The binder covers a face of the target made of several strands and their neighboring loops, where aromatic side chains lie among charged ones. The target is a DUF4279 domain-containing protein from Pseudomonadota, possibly one domain of it, and the binder is an 82-residue minibinder. Every structure and binding verdict here comes from computation, not experiment.

Target sequence: MGGPFNRLFFELNISGDDLDPDEITEILGVVPDLCYRKDDERPRGSQYYKTGGWDLQSGEVLLSNGGTGEAEFEKWVQSLPVEKAAWTIIQERFTVRVRLIGYTDQWNADFVVSPTAIVELANRGLPLMIEPFLSLDEPDA

Starting binder, which is the first working design: GSRFKVIARAFRVGDRAHVFYKIRDKKTGKLYGGHIEQPDVEDALALANSEQYDPDEVFDILIEFAEKNSPKQYARLKRIRQ

Predicted starting complex, target first:
Amino acid sequence: MGGPFNRLFFELNISGDDLDPDEITEILGVVPDLCYRKDDERPRGSQYYKTGGWDLQSGEVLLSNGGTGEAEFEKWVQSLPVEKAAWTIIQERFTVRVRLIGYTDQWNADFVVSPTAIVELANRGLPLMIEPFLSLDEPDA
Amino acid sequence: GSRFKVIARAFRVGDRAHVFYKIRDKKTGKLYGGHIEQPDVEDALALANSEQYDPDEVFDILIEFAEKNSPKQYARLKRIRQ
């Protein structure tokens, strides 16, 4: 028997070698939460970013009682720029992914993508990437 | 390649960040996962897109974050890497 993810986040990620974050911001009309150009200095590890990047993050999703994040994901997708032409221009040059990121310490977690969210993604031409993170090998503190 | 496949993601949560990770040991097939709180948000967000790093570099960064912030995760990550 499953339940909701313990922690849930949504993210729109755009990446590519020639990515200019200011250009993406202008095309979409939305300021990113994180952006960089290829060869910008990284804070840690290797010295420079391998590609450009441009990311919007939902923040941690606060679930209502009994909710699994279905309504929250639908609302978040609906908040993304609607113009397919803008997304088409970007996707000609860059990789775009909508990430649905869940963390659980239980053997099973459920998530339902609403028909509305599916349609809204399809109308924008945006692929969905589902990324579960599991921690089953050590008990919580 | 690397012995490990390592994926991490990082998100701002208030005045801090949370870094989630999953590690596959290609030698044994074992899978591991966890997360680490990091008060230094800019430093943590370097791992928002872990593909910008080689897997061994991601592992090194996770160990460094754990050493500073989570003795439990530090011991665990060091054990996995052995």

Mutations are always in the binder, and each variant is built from and compared with the working design.

## Positions 49 and 57

What happens on changing asparagine 49 to tyrosine and glutamate 57 to tyrosine? Loop residue Asn49 hydrogen-bonds to target Asn13, Tyr36, Asp55 and Arg99, while Glu57, in helix 2, pairs with target Arg42.

Result: The predicted effect is negative. Tyr49 keeps the bonds to target Asn13 and Asp55 but only rests against Tyr36 and Arg99, and Tyr57 lies against target Gln47. Ring packing probably repays the lost polar bonds poorly.

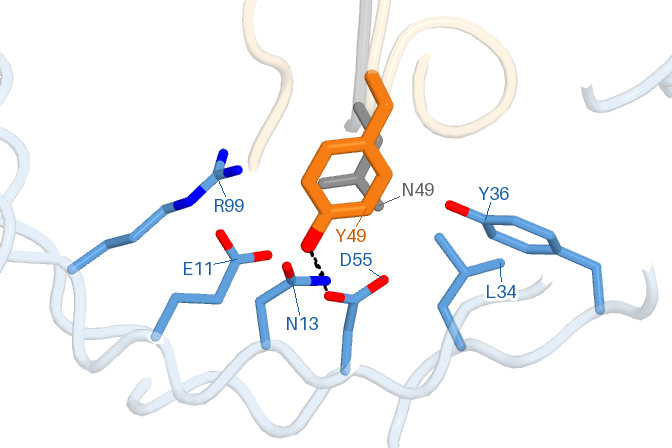
Asparagine 49 to tyrosine near target Asn13, Tyr36, Asp55 and Arg99, with the old side chain gray, the new one orange and target residues blue. In every panel, a dashed line is a polar contact in that particular model; the text goes by what most predictions agree on, which may be fewer bonds.

## Positions 7 and 64

How do isoleucine 7 to lysine and glutamate 64 to arginine fare? Ile7, in strand 1, contacts target Phe133, and Glu64, in helix 2, forms a salt bridge with target Arg44.

Result: Predicted binding is essentially unchanged, and the working design stays. Both new side chains only graze the target. Binder Asp40 replaces Asp43 in pairing with target Arg44, which may cushion the loss.

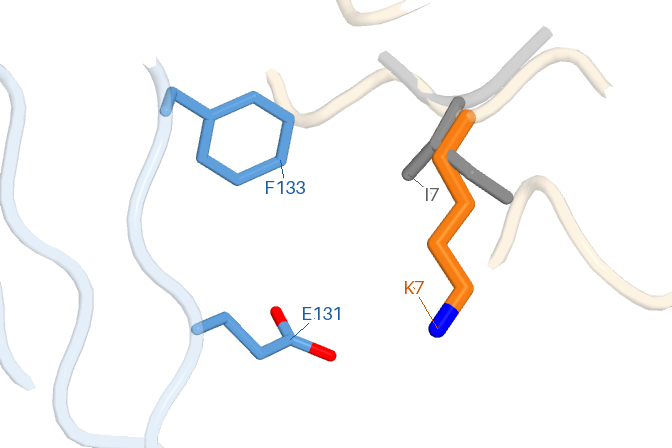
Isoleucine 7 to lysine, beside target Glu131 and Phe133.

## Positions 7 and 10

What about isoleucine 7 to methionine with alanine 10 to lysine? In strand 1, Ile7 meets target Phe133 and Ala10 brushes target Gln57.

Result: The variant is expected to be a much weaker binder, and no reliable pose emerges. A long, charged lysine may not fit at position 10, though the methionine could contribute.

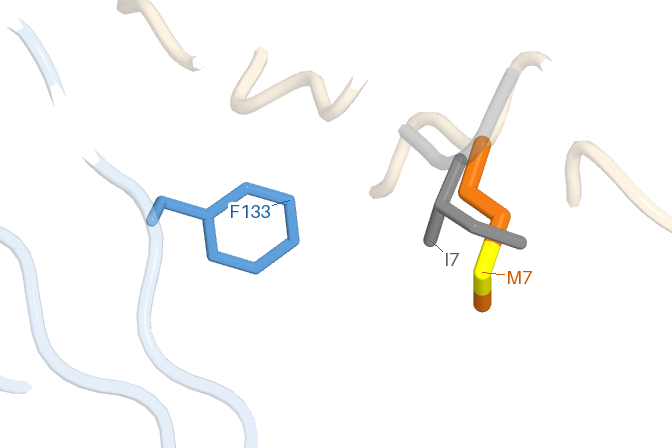
Isoleucine 7 to methionine, beside target Phe133.

## Positions 13 and 48

What follows from valine 13 to threonine and alanine 48 to phenylalanine? Val13, in strand 1, sits against target Phe9. Ala48, in helix 1, lightly touches target Leu34, Gln57 and Arg99.

Result: The predicted effect is strongly negative, leaving the binder's placement uncertain. Threonine brings a hydroxyl to a nonpolar contact and phenylalanine may crowd its site, so either could be responsible.

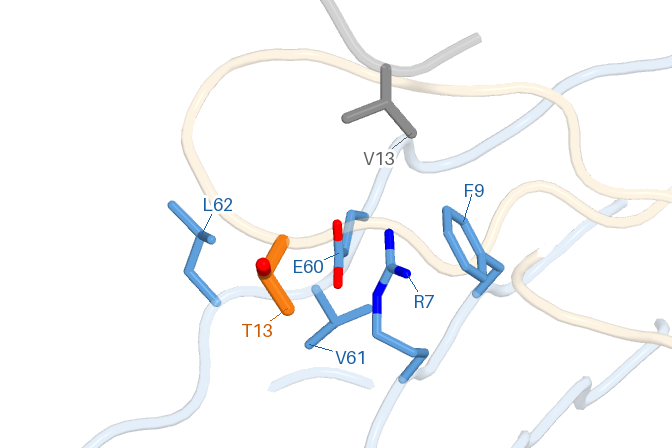
Valine 13 to threonine near target Arg7 and Phe9, with the variant laid onto the earlier design's pose.

## Positions 9 and 53

What do arginine 9 to leucine and tyrosine 53 to histidine do? Arg9, in strand 1, pairs with target Glu131 and lies against Phe133, close to the like-charged Arg99. Loop residue Tyr53 rests on target Arg42 and Arg44.

Result: A far weaker binder is expected, with no dependable pose. Leucine cannot form a salt bridge and histidine offers a smaller ring, both plausible costs.

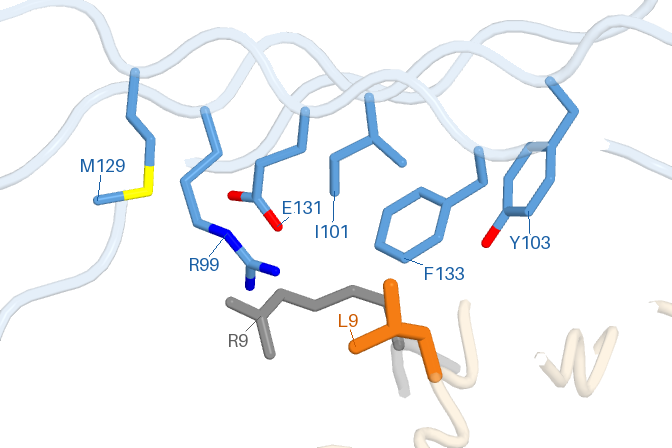
Arginine 9 to leucine, near target Arg99, Ile101, Glu131 and Phe133.

## Positions 32 and 57

How does the design respond to tyrosine 32 to phenylalanine and glutamate 57 to lysine? Tyr32, in strand 3, skims target Leu134 and Asp137, and Glu57 pairs with target Arg42.

Result: This variant is expected to be a weaker binder. Phe32 has no consistent contact, and Lys57 lies against target Gln47. Both replacements of Glu57 remove its salt bridge, suggesting that an acid suits this spot, although neither is tested alone.

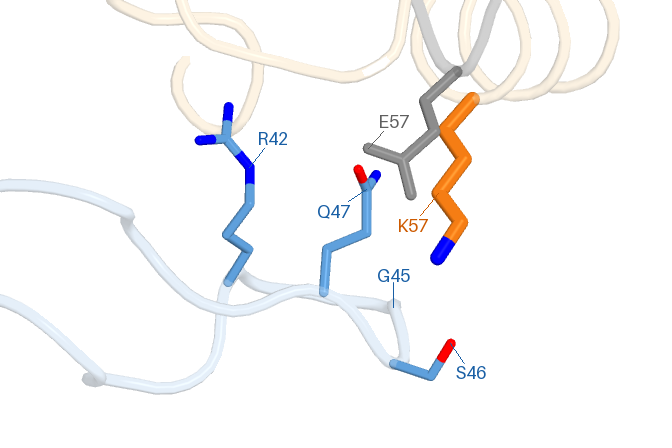
Glutamate 57 to lysine, near target Arg42 and Gln47.

## Positions 10 and 33

What comes of alanine 10 to glycine and glycine 33 to tyrosine? Ala10 brushes target Gln57, and the backbone of Gly33, in strand 3, hydrogen-bonds to target Ser135.

Result: The predicted effect is neutral, so neither is kept. The binder shifts, with Gly10's backbone bonding to target Gln57 and Tyr33 meeting target Phe133 and Leu134. These gains may offset losses elsewhere, including binder Asn49's bond to target Arg99.

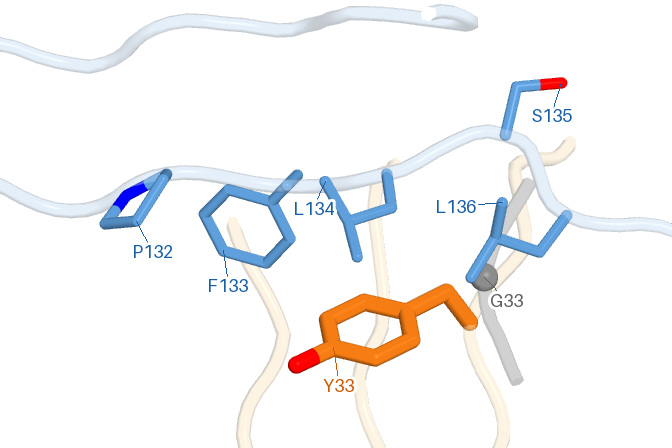
Glycine 33 to tyrosine, beside target Phe133, Leu134 and Ser135.

## Positions 30 and 76

What is the effect of lysine 30 to arginine and arginine 76 to leucine? Lys30, in strand 3, has no lasting target contact. Arg76, in helix 3, forms salt bridges with target Asp137 and Glu138.

Result: A stronger binder is expected, and both mutations enter the working design. Arg30 stays off the interface, Leu76 leans on target Glu138, and binder Phe11 gains contact with target Glu11. With salt bridges lost, the contacts do not readily explain the improvement.

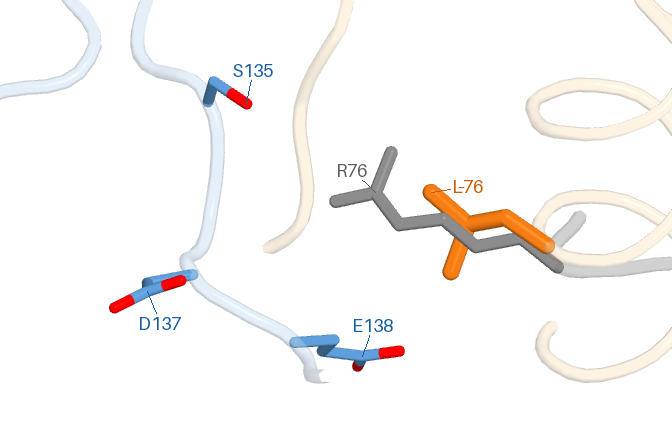
Arginine 76 to leucine, near target Asp137 and Glu138.

## Positions 53 and 79

What about tyrosine 53 to isoleucine and arginine 79 to leucine? Tyr53 rests on target Arg42, and Arg79, in helix 3, now pairs with target Glu138.

Result: The predicted effect is negative. Ile53 still meets target Arg42, while Leu79 touches target Pro139 and Ala141. Losing the salt bridge may matter, as may binder Asn49's lost bonds to target Asp55 and Arg99.

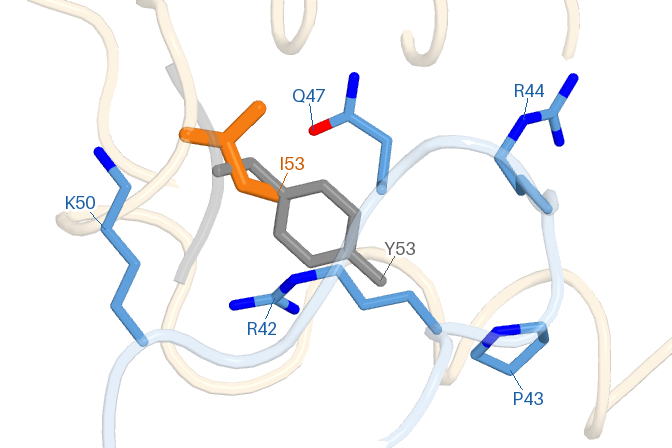
Tyrosine 53 to isoleucine, near target Arg42 and Arg44.

## Positions 46 and 48

How do alanine 46 to proline and alanine 48 to serine fare? In helix 1, Ala46 contacts target Pro43, and Ala48 lightly touches target Leu34, Gln57 and Arg99.

Result: The predicted effect is positive, and both are carried forward. Pro46 keeps the contact with target Pro43. Ser48 hydrogen-bonds to target Glu11 and, through its backbone, to Arg99. A small hydroxyl plausibly suits this polar site better than phenylalanine's bulk, though proline's rigidity may also help.

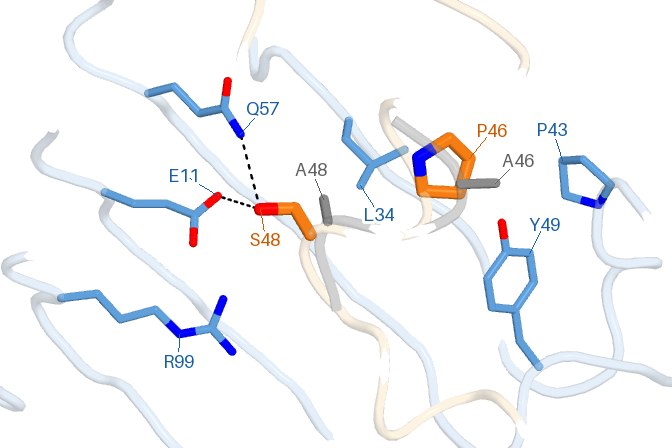
Alanine 48 to serine and alanine 46 to proline, near target Glu11, Pro43, Tyr49 and Arg99.

## Positions 10, 31 and 54

What happens with alanine 10 to lysine, leucine 31 to proline and aspartate 54 to tyrosine? Ala10's backbone now bonds to target Gln57, Leu31 in strand 3 grazes target Leu136, and loop residue Asp54 pairs with target Lys50.

Result: The variant is expected to be a much weaker binder and finds no trustworthy pose. Lys10 is again a suspect, but proline can disrupt a strand, and tyrosine cannot keep the salt bridge.

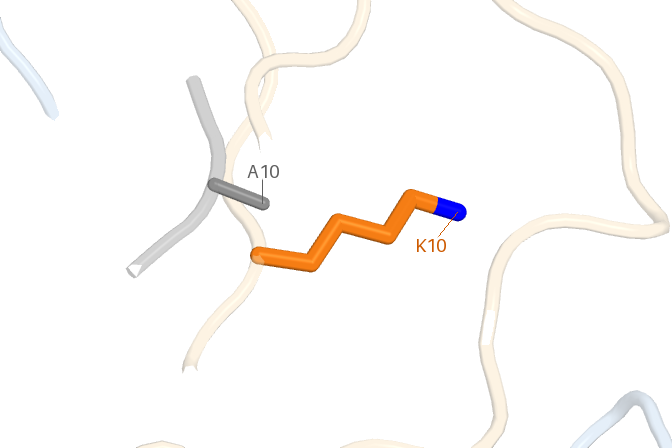
Alanine 10 to lysine, with no target residue close enough to be drawn.

## Positions 9 and 51

What do arginine 9 to lysine and glutamate 51 to aspartate do? Arg9 engages target Glu131 and Phe133 near Arg99, and loop residue Glu51 skims target Lys50.

Result: The predicted effect is sharply negative. Both new residues keep the same partners, so their own contacts do not explain it. Binder His35 loses target Tyr103 and binder Ser48 loses target Glu11, hinting that shape matters as well as charge.

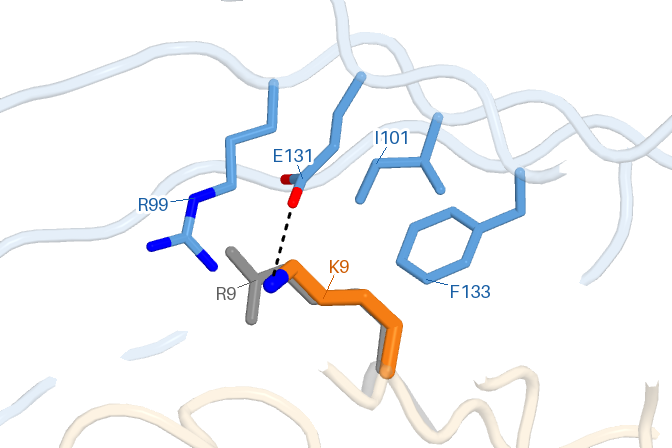
Arginine 9 to lysine, near target Arg99, Glu131 and Phe133.

## Positions 18, 31 and 73

What follows from histidine 18 to valine, leucine 31 to asparagine and glutamine 73 to valine? His18, in strand 2, hydrogen-bonds to target Arg7. Leu31 grazes target Leu136, and Gln73, in helix 3, grazes target Asp137.

Result: This variant is expected to be a stronger binder and becomes the working design. Val18 nestles against target Arg7 and Phe9, and binder Glu37 gains a salt bridge with that arginine. Asn31 remains marginal and Val73 has no regular contact, so Val18 is the likeliest contributor, though it is not isolated.

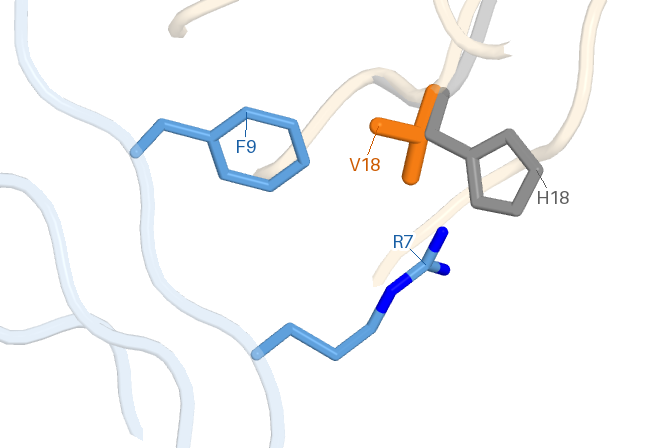
Histidine 18 to valine, beside target Arg7 and Phe9.

## Positions 9, 43 and 64

What comes of arginine 9 to glutamine, aspartate 43 to phenylalanine and glutamate 64 to arginine? Arg9 pairs with target Glu131, while Asp43, in helix 1, and Glu64 both pair with target Arg44.

Result: A far weaker binder is expected. Gln9 bonds to target Arg99 and contacts Ile101 and Phe133, but loses Glu131. Phe43 hardly reaches the target and Arg64 makes no stable contact, although binder Asp40 picks up target Arg44. Since Arg64 appeared earlier in a neutral variant, the other mutations are likelier causes.

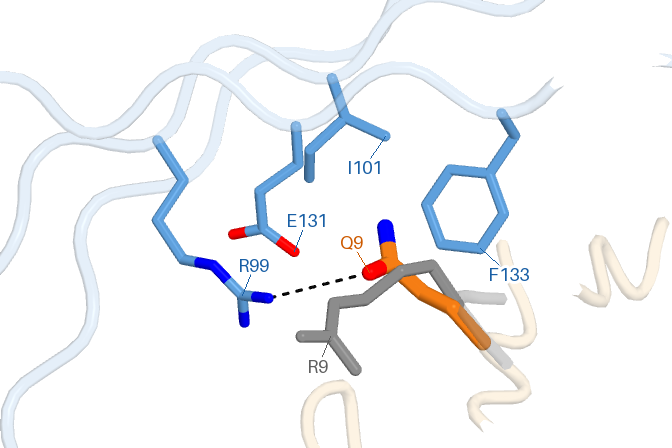
Arginine 9 to glutamine, near target Arg99, Ile101, Glu131 and Phe133.

## Positions 10 and 45

How do alanine 10 to leucine and leucine 45 to arginine fare? Ala10's backbone bonds to target Gln57, and Leu45, in helix 1, brushes target Asp33, Leu34 and Gln57.

Result: The predicted effect is strongly negative. Leu10 keeps the backbone bond and reaches target Leu34, while Arg45 lies against target Leu34 and Tyr36 and bonds to Tyr49 and the Cys35 backbone. The added bulk may displace neighbors, as binder Ser48 and Asn49 lose their bonds to target Glu11 and Asp55, respectively.

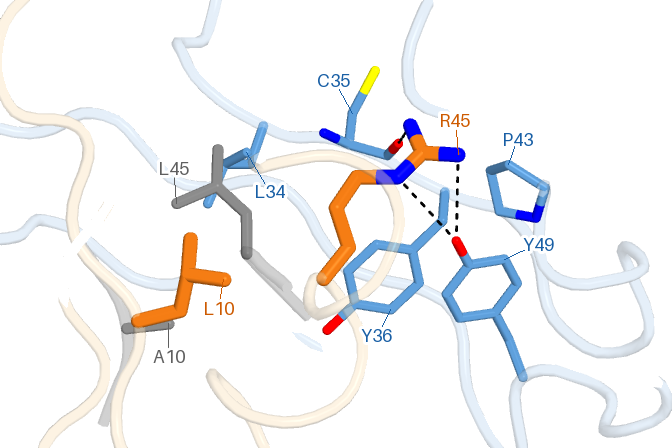
Leucine 45 to arginine and alanine 10 to leucine near target Leu34, Tyr36 and Tyr49, with the old binder laid onto the new pose.

## Positions 22 and 33

What about lysine 22 to serine and glycine 33 to asparagine? Lys22, in strand 2, lies on target Phe133 and bonds to the Pro132 backbone. Gly33 now pairs backbone to backbone with target Leu136.

Result: The variant is expected to be a much weaker binder. Ser22 still touches target Phe133 but loses Pro132, and Asn33 bonds to target Leu134 and Ser135 instead of Leu136. Because tyrosine was tolerated at 33, the lysine's lost reach may matter more than added bulk.

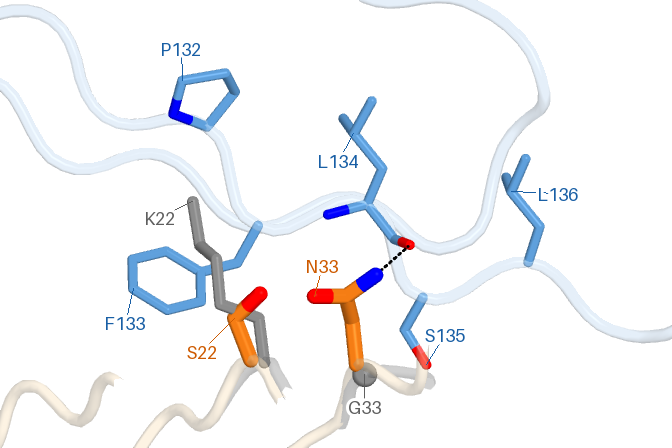
Glycine 33 to asparagine and lysine 22 to serine, along target Pro132 to Leu136.

## Positions 20 and 65

What is the effect of phenylalanine 20 to serine and phenylalanine 65 to leucine? Phe20, in strand 2, sits among target Arg7, Phe9, Tyr103 and Phe133. Phe65, in helix 2, skims target Arg44.

Result: The predicted effect is heavily negative. Ser20 retains only target Phe133, and Leu65 has no persistent contact. Removing the ring at 20 probably leaves a gap in the aromatic cluster, though Leu65 could also affect the fold.

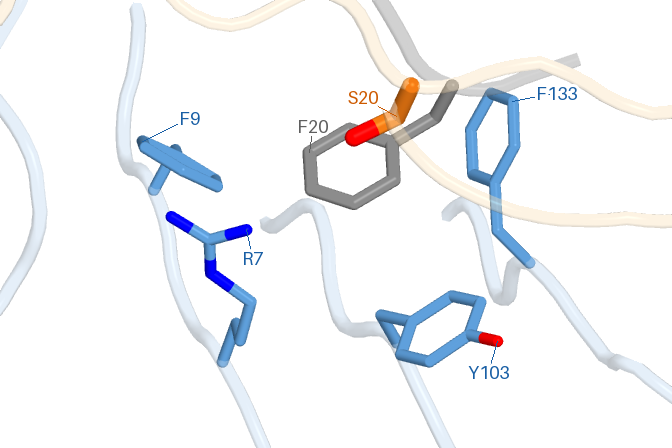
Phenylalanine 20 to serine, among target Arg7, Phe9, Tyr103 and Phe133.

## What this target wants

The best design carries Val18, Arg30, Asn31, Pro46, Ser48, Val73 and Leu76. It is expected to be a much stronger binder than the start, and its interface is modelled with confidence.

Final binder: GSRFKVIARAFRVGDRAVVFYKIRDKKTGRNYGGHIEQPDVEDALPLSNSEQYDPDEVFDILIEFAEKNSPKVYALLKRIRQ

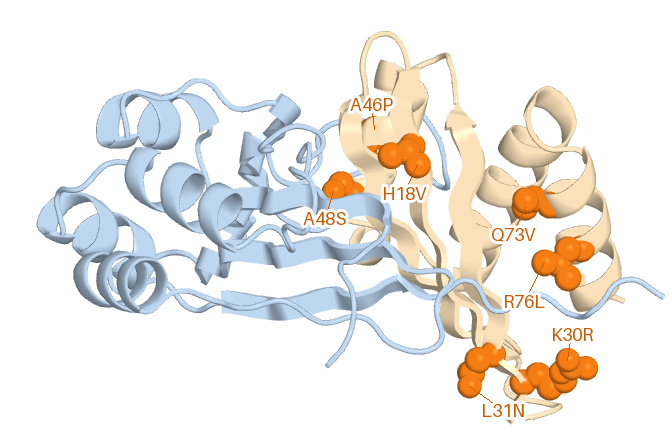
The final complex, with the target pale blue, the binder pale orange and side chains that differ from the start as orange spheres.

The predictions favor nonpolar binder side chains over the target's Phe9, Ile101, Tyr103 and Phe133, supplied by Phe11, Val13, Val18 and Phe20. Beside them, they favor binder Arg9 pairing with target Glu131, and a long Lys22 reaching the target's Pro132 backbone.

The polar patch around target Glu11, Asn13, Asp55 and Arg99 appears to suit compact hydrogen-bonding residues, here binder Ser48 and Asn49. Binder acids at 37, 43, 54 and 57 complement target Arg7, Arg44, Lys50 and Arg42, respectively, while binder Arg79 meets target Glu138. Not every salt bridge seems necessary, since those from positions 64 and 76 can be lost without a net predicted penalty.

Because the mutations come in groups, the warnings are inferences. The predictions disfavor replacing binder Arg9, even with lysine, shrinking Phe20 or Lys22, removing the acid at 57, and adding bulk at 10, 45, 48 or 49.